# Tuning a minibinder against glutathione-dependent formaldehyde-activating enzyme

The surface this binder covered, on glutathione-dependent formaldehyde-activating enzyme from Paracoccaceae, had three parts: strands rich in aromatic side chains, a loop bearing a tryptophan, and a helix near the enzyme's C-terminus. The 72-residue binder laid its third helix across the strands, with its first beside the loop and its second along the target helix.

The structures and binding effects here are a model's predictions, presumably reasonable guesses, and none was measured.

Target: MATKTGHCLCGAVRITVQDTGHGLHACHCGTCRRWSGLSFVGFGVAGANLTIEGQESVACYTSSDWAERCFCRICGSTLWYHLTIPDQEHSHFIAAGLMDDLSGMVLETEMFIDRKPDAFAFAGETVKMTEADFLASVSAEPQDASPRE

Starting binder: GEALENGSFTPEEMRRIVRYLRRILAAMKERGIDPKYVEYFRKAMRRFRAAKSSEEAEKMLEKIMFLLMRIQ

Folding the sequences together gives this model.
Amino acid sequence: MATKTGHCLCGAVRITVQDTGHGLHACHCGTCRRWSGLSFVGFGVAGANLTIEGQESVACYTSSDWAERCFCRICGSTLWYHLTIPDQEHSHFIAAGLMDDLSGMVLETEMFIDRKPDAFAFAGETVKMTEADFLASVSAEPQDASPRE
Amino acid sequence: GEALENGSFTPEEMRRIVRYLRRILAAMKERGIDPKYVEYFRKAMRRFRAAKSSEEAEKMLEKIMFLLMRIQ
Repeated sequence: MATKTGHCLCGAVRITVQDTGHGLHACHCGTCRRWSGLSFVGFGVAGANLTIEGQESVACYTSSDWAERCFCRICGSTLWYHLTIPDQEHSHFIAAGLMDDLSGMVLETEMFIDRKPDAFAFAGETVKMTEADFLASVSAEPQDASPRE
Repeated sequence: GEALENGSFTPEEMRRIVRYLRRILAAMKERGIDPKYVEYFRKAMRRFRAAKSSEEAEKMLEKIMFLLMRIQ
């Protein structure tokens, strides 16, 4: 189990993450773009694998009955999107920019690519999914869902 | 039941997570979230429950997270 650390720009919020075996994912949807300034790039982590220090410096916008979008109240750094359902381990989507070392983490997917502005593109090979592609991937059970070969 | 292949999810943990997802589903309906997204969330929950391995279950939770982020 690999341990990784991160912090906001001013250092008031600090995190420790266990098990970051997942790659990075970009969300190009309008909600994430408006919140984080451009595409939101990060990775998911279960609450049991996340330790937060400096919680008093975490401010959150309640985006729904089930989620918050959090930032450092001192420096404004984007921190994470997380689920707020009571009595449960919360899942967090951590901003990649918080991590002290991103070595070995590869951008794997770009979600909602149909919402990405033409002004930029990420280098490298990624799985690019429109909203329709993503929704299909949620519902389909790949029994033999081979793409055209 | 036994834990899923490779041991990350016990039946108890799976039941806890599904209960949690059902609370989210109820909140979505109460708030009038577009029925299309509610239906896809329900499908994602079903696939999570049906997962045959910890890897499959984790991938479905990640998809669920992206769906929720797209909504709000």

Each trial made swaps in the working design, the best binder so far, and was compared with it.

## Trial 1

With L67K+M69H, predicted affinity decreased sharply. Both swaps lay in helix 3, where binder L67 had rested on target F134 and binder M69 had reached among target C27, C32, F40, Y81 and F93. The variant could not be placed reliably, perhaps because charged and polar groups suited these greasy sites poorly.

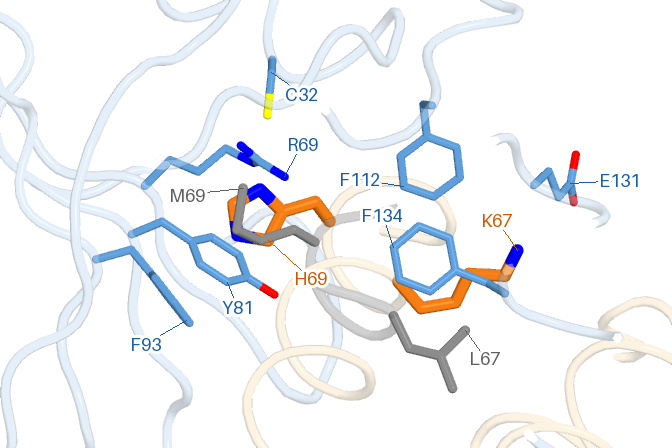
L67K+M69H near target C32, Y81, F93 and F134, with old side chains gray, new ones orange and target residues blue. In every panel, a dashed line is a polar contact in that particular model; some don't hold up in repeat predictions, and the text doesn't count them.

## Trial 2

A44G+L61F made the modelled interaction stronger and became the working design. In helix 3, L61 had lacked a steady partner, whereas the larger phenylalanine reached target L83 and H90. Position 44, in helix 2, only grazed target V138 before and after. The added ring contact is the likelier explanation, though neither swap was tested alone.

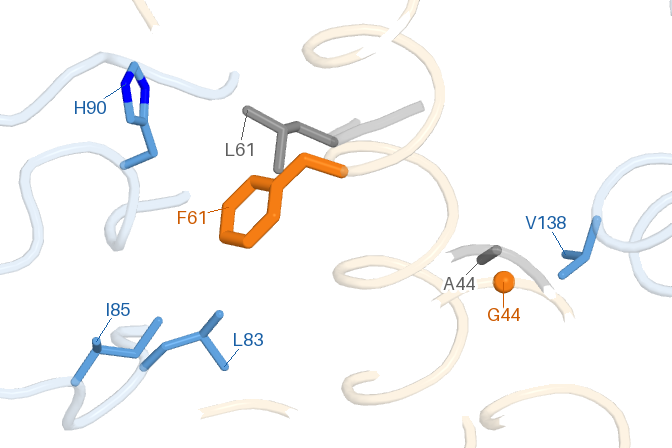
A44G+L61F with target L83, I85, H90 and V138.

## Trial 3

Predicted affinity fell steeply with Y20N+R31Y+M65Y+M69W. In helix 1, binder position 20 lost its hydrogen bonds to the backbone of target W66 and T84, and position 31 its salt bridge to target D65. The aromatics at 65 and 69 kept the methionines' partners, but may have been too bulky.

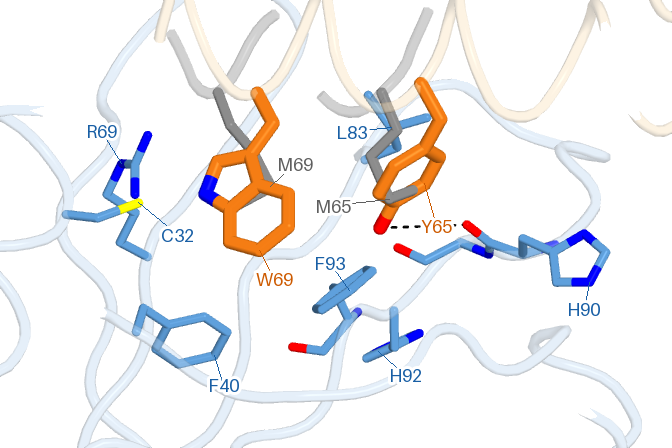
M65Y and M69W with target C32, F40, L83, S91 and F93.

## Trial 4

S8E+F9Y+E13V+K36M left predicted affinity about the same and was not kept. The binder's early loop let go of target H90, and M36 in helix 2 retained contact with target L135 while giving up lysine's salt bridge to target E131. That bridge appeared dispensable, although removing binder E13 from near the like-charged target E89 may have compensated.

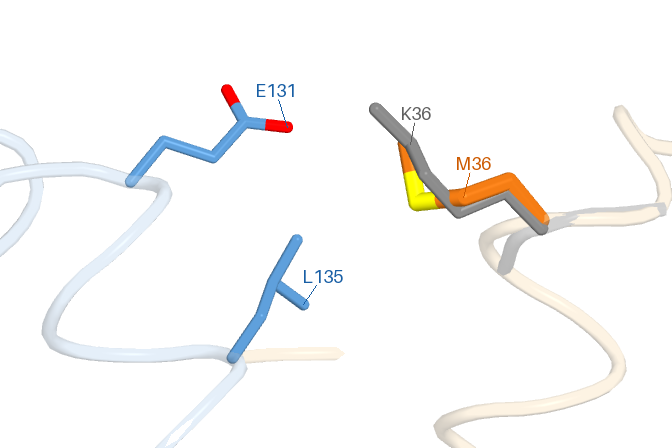
K36M with target E131 and L135.

## Trial 5

The modelled interaction was essentially unchanged by E62L+M65R, so the working design stayed. Binder L62 still touched target H25, without glutamate's hydrogen bond. Binder R65 lay against target Y81 and F93 and bonded to the backbone of target H90. Arginine's long, flexible stem can plausibly stand in for methionine.

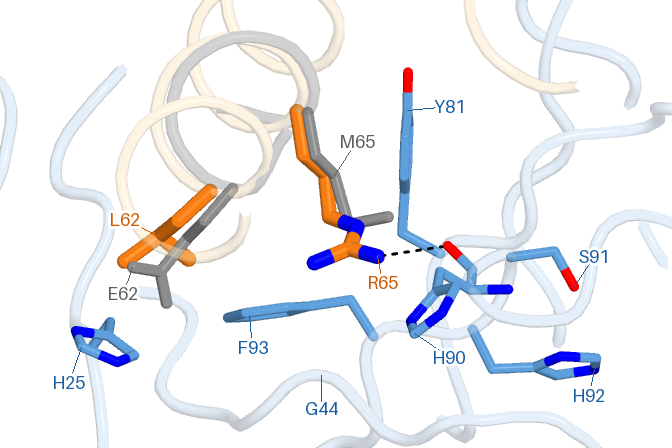
E62L+M65R with target H25, Y81, H90 and F93.

## Trial 6

I24V+L68Y weakened the modelled interaction greatly. The smaller V24 in helix 1 still met target W66. In helix 3, Y68 added a hydrogen bond to target S64 but lost leucine's backbone bond to target Y81, while binder M28 and I33 came away from the tryptophan. The larger ring may have disturbed the nonpolar cluster there.

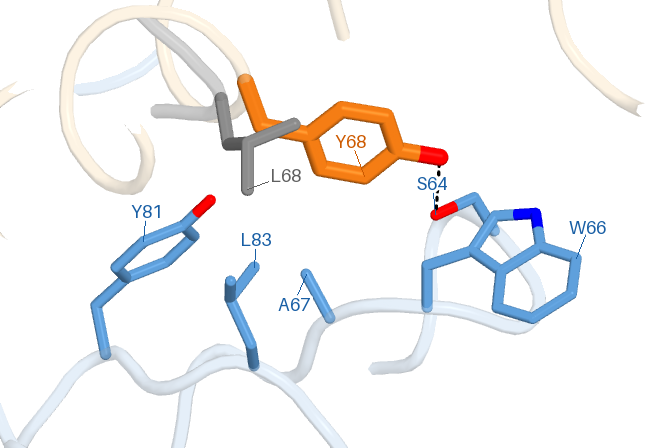
L68Y with target S64, W66, Y81 and L83.

## Trial 7

S8N+Y37F+R47F+R70A brought a large decrease in predicted affinity. Binder R47, in helix 2, had hydrogen-bonded to the backbone of target S137, V138 and A140, which phenylalanine's ring cannot do. Binder F37 and A70 both gave up polar links to target E131, and N8 lost a backbone bond to target H90. Any of these losses could have contributed.

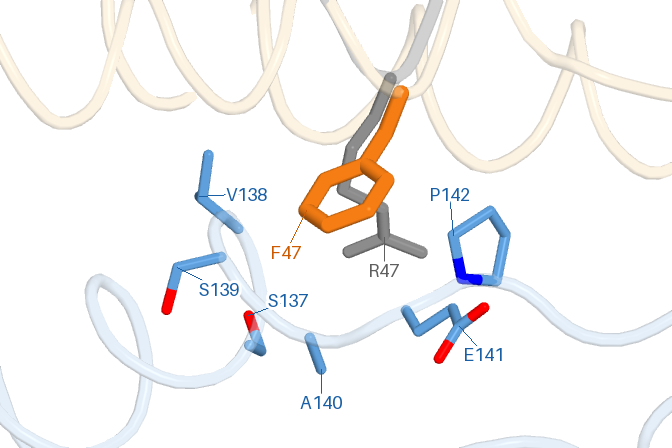
R47F with target residues S137 through P142.

## Trial 8

Y20F+A27I, both in helix 1, made little difference to predicted affinity and was set aside. Binder F20 traded tyrosine's hydrogen bonds for broader packing against target W66, T84, I85 and P86, suggesting that the ring mattered more than the hydroxyl. Position 27 shifted its contact from target W66 to D65.

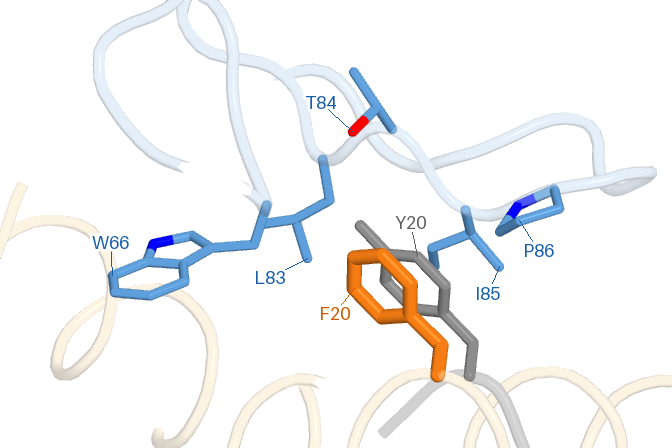
Y20F with target W66, T84, I85 and P86.

## Trial 9

The modelled interaction became much weaker with Y20F+G44H+R47F+L67I. Binder F20 packed much as in trial 8, I67 still met target F134, and H44 found no lasting partner. Binder F47 touched target E141 and P142 without arginine's backbone bonds, a loss shared with trial 7 and thus a reasonable suspect.

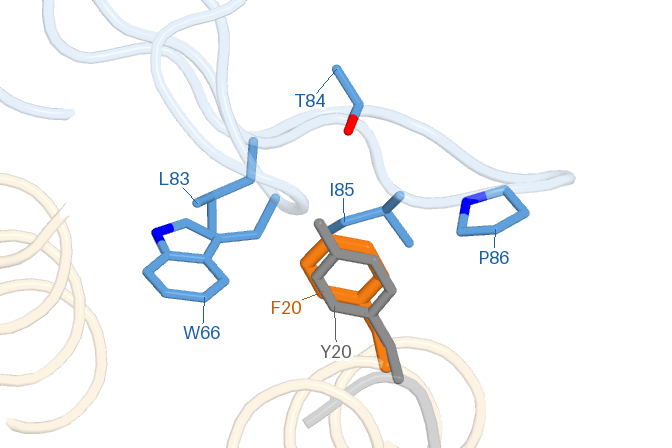
Y20F with target W66, L83, T84, I85 and P86.

## Trial 10

Predicted affinity held level with I17V+F61Y, which was not adopted. Binder V17, in helix 1, settled against target H90. Binder Y61 kept phenylalanine's contacts with target L83 and H90 and added I85 and S91, so either ring seemed to suit this site.

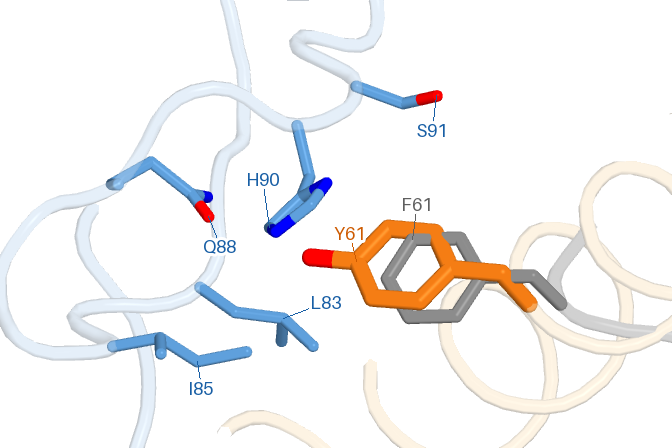
F61Y with target L83, I85, H90 and S91.

## Trial 11

L4F+E39Y+Y40H+F66M increased predicted affinity, and all four swaps entered the working design. In helix 2, H40 kept tyrosine's packing on target L135 and S139 and added hydrogen bonds to both, reaching L135 through its backbone. In helix 3, flexible M66 met the same target residues as phenylalanine: H25, F93, M111 and F134. Binder positions 4 and 39 made no steady target contact. Histidine's bonds offer a plausible explanation, but no variant isolated them.

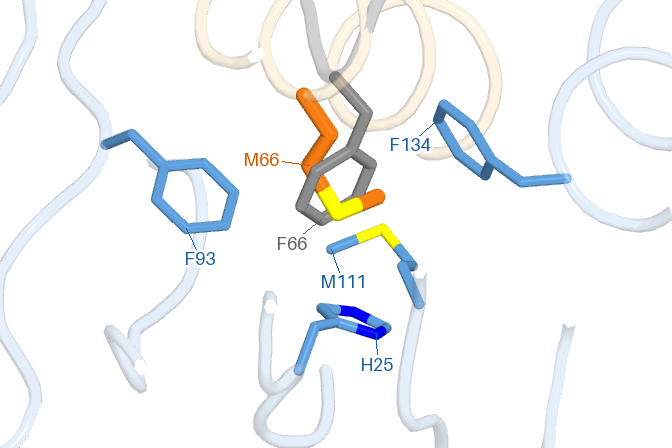
F66M with target H25, F93, M111 and F134.

## Trial 12

With R16Y+Y37S+F61R+Q72D, the modelled interaction weakened markedly. The short S37 lost tyrosine's hold on target E131 and L135, R61 left target L83, and Y16 lost a hydrogen bond to target Q88. At the binder's C-terminus, D72 gained a salt bridge to target R69, apparently too little to offset the other changes.

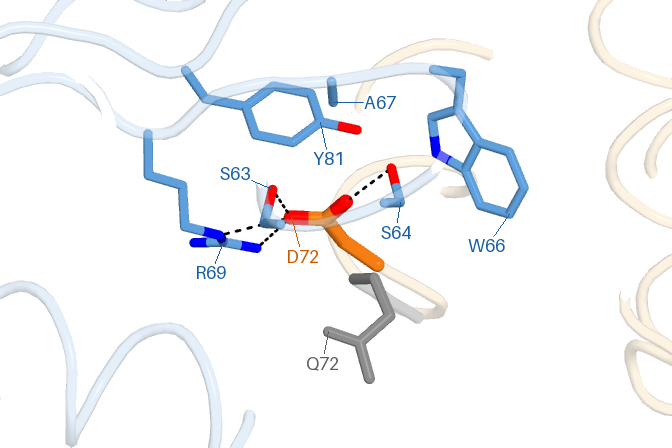
Q72D with target S63, S64, R69 and Y81.

## Trial 13

Predicted affinity decreased with A27V+R47V+L67A+Q72L. Binder V47 could not supply arginine's hydrogen bonds, and the small A67 kept target F134 but no longer reached L135 or V138. Binder V27 still touched target W66, and L72 preserved the backbone bonds to target S63 and R69. The losses along the target helix seem the likelier cause.

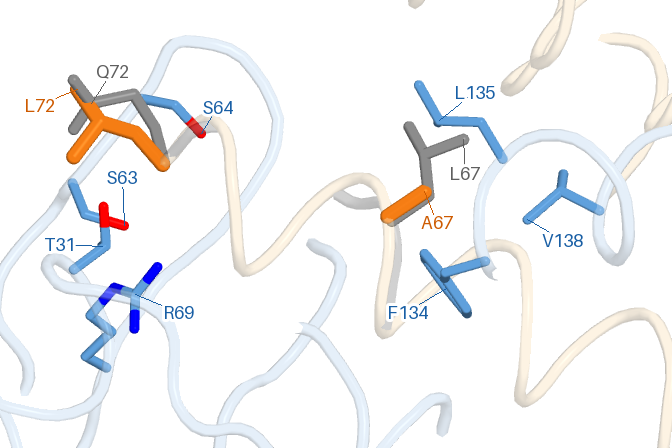
L67A and Q72L with target S63, R69, F134, L135 and V138.

## Trial 14

R23L+R47M+M65G+R70E lowered predicted affinity substantially. The hydrogen bonds from binder position 47 vanished again, and G65, having no side chain, barely met target Y81, L83 and F93. Glycine can also destabilize a helix. Binder E70 removed a like-charge pairing with target R115 without rescuing the variant, and L23 had no steady partner.

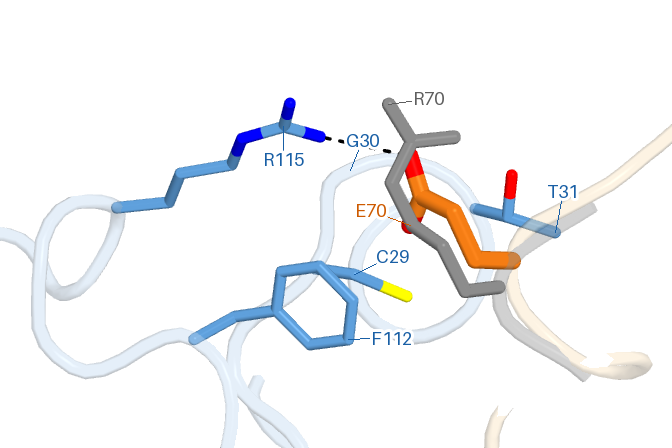
R70E with target C29, T31, F112 and R115.

## Trial 15

E13V+K43L gave a modelled interaction of similar strength and was not carried forward. Binder position 13 only skimmed the target either way. In helix 2, L43 kept lysine's contact with target S139 and added E141, suggesting that this edge site did not need a charge.

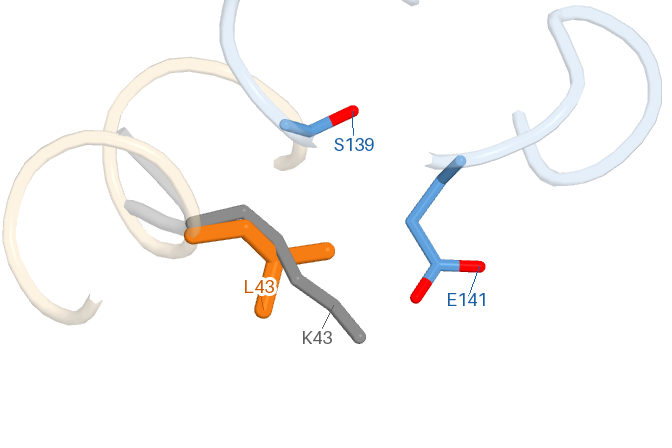
K43L with target S139 and E141.

## Trial 16

R70A+I71L, at the end of helix 3, scarcely moved predicted affinity, and the working design stood. Binder A70 preserved the packing on target C29 and F112 and the backbone bond to target T31, so arginine's long side chain seemed unnecessary. Position 71 remained marginal to the interface.

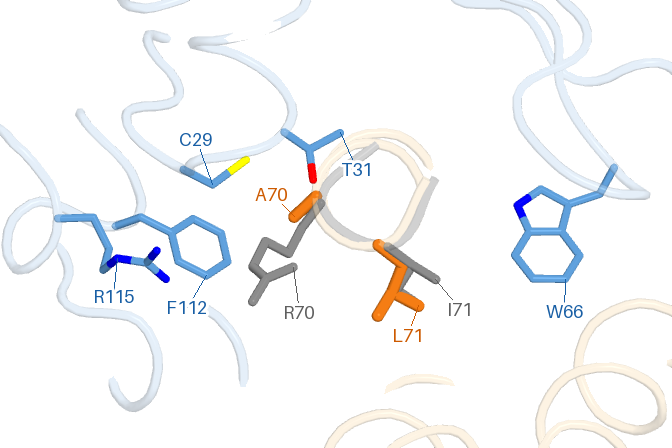
R70A+I71L with target C29, T31, W66, F112 and R115.

## Trial 17

The modelled interaction got weaker with E62T+L67V+R70Y+I71L. Binder T62 lost glutamate's contacts with target H25, G44 and F93, and V67 no longer reached target L135. Binder Y70 kept arginine's packing, while L71 leaned on target W66. The shorter side chains at 62 and 67 may be responsible, particularly as both branch next to the backbone, which helices disfavor.

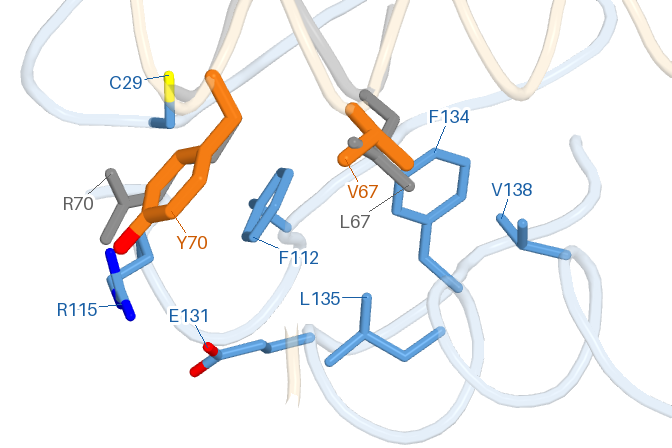
L67V and R70Y with target C29, F112, F134, L135 and V138.

## What this target wants

The best design overall came from trial 11 and carried L4F+E39Y+Y40H+A44G+L61F+F66M relative to the start.

Final binder: GEAFENGSFTPEEMRRIVRYLRRILAAMKERGIDPKYVYHFRKGMRRFRAAKSSEEAEKMFEKIMMLLMRIQ

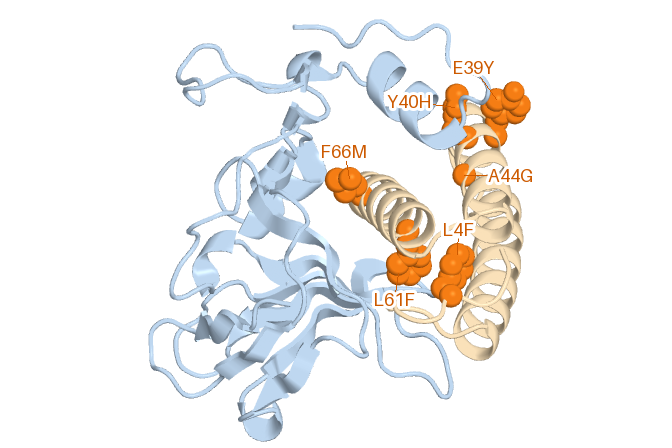
The final complex, with the target pale blue, the binder pale orange and side chains that differ from the start as orange spheres.

The predictions favored a largely nonpolar helix 3: an aromatic ring at binder position 61 against target L83, methionines at 66 and 69 on the aromatic strands, and leucines at 67 and 68 against target F134 and W66. Long side chains suited binder positions 62 and 65. In helix 1, they favored a ring at 20 and nonpolar packing around target W66.

Along the target helix, they favored hydrogen bonding from binder Y37, H40 and R47. Every variant that replaced R47, Y37 or L67 had lower predicted affinity, though always alongside other swaps. Binder positions 13, 36, 43 and 70 looked more forgiving.

With the same caveat about combined swaps, the predictions argued against shortening 62 or 67, putting glycine at 65, introducing polar groups at 67 and 69, or crowding 68 and 69 with large rings.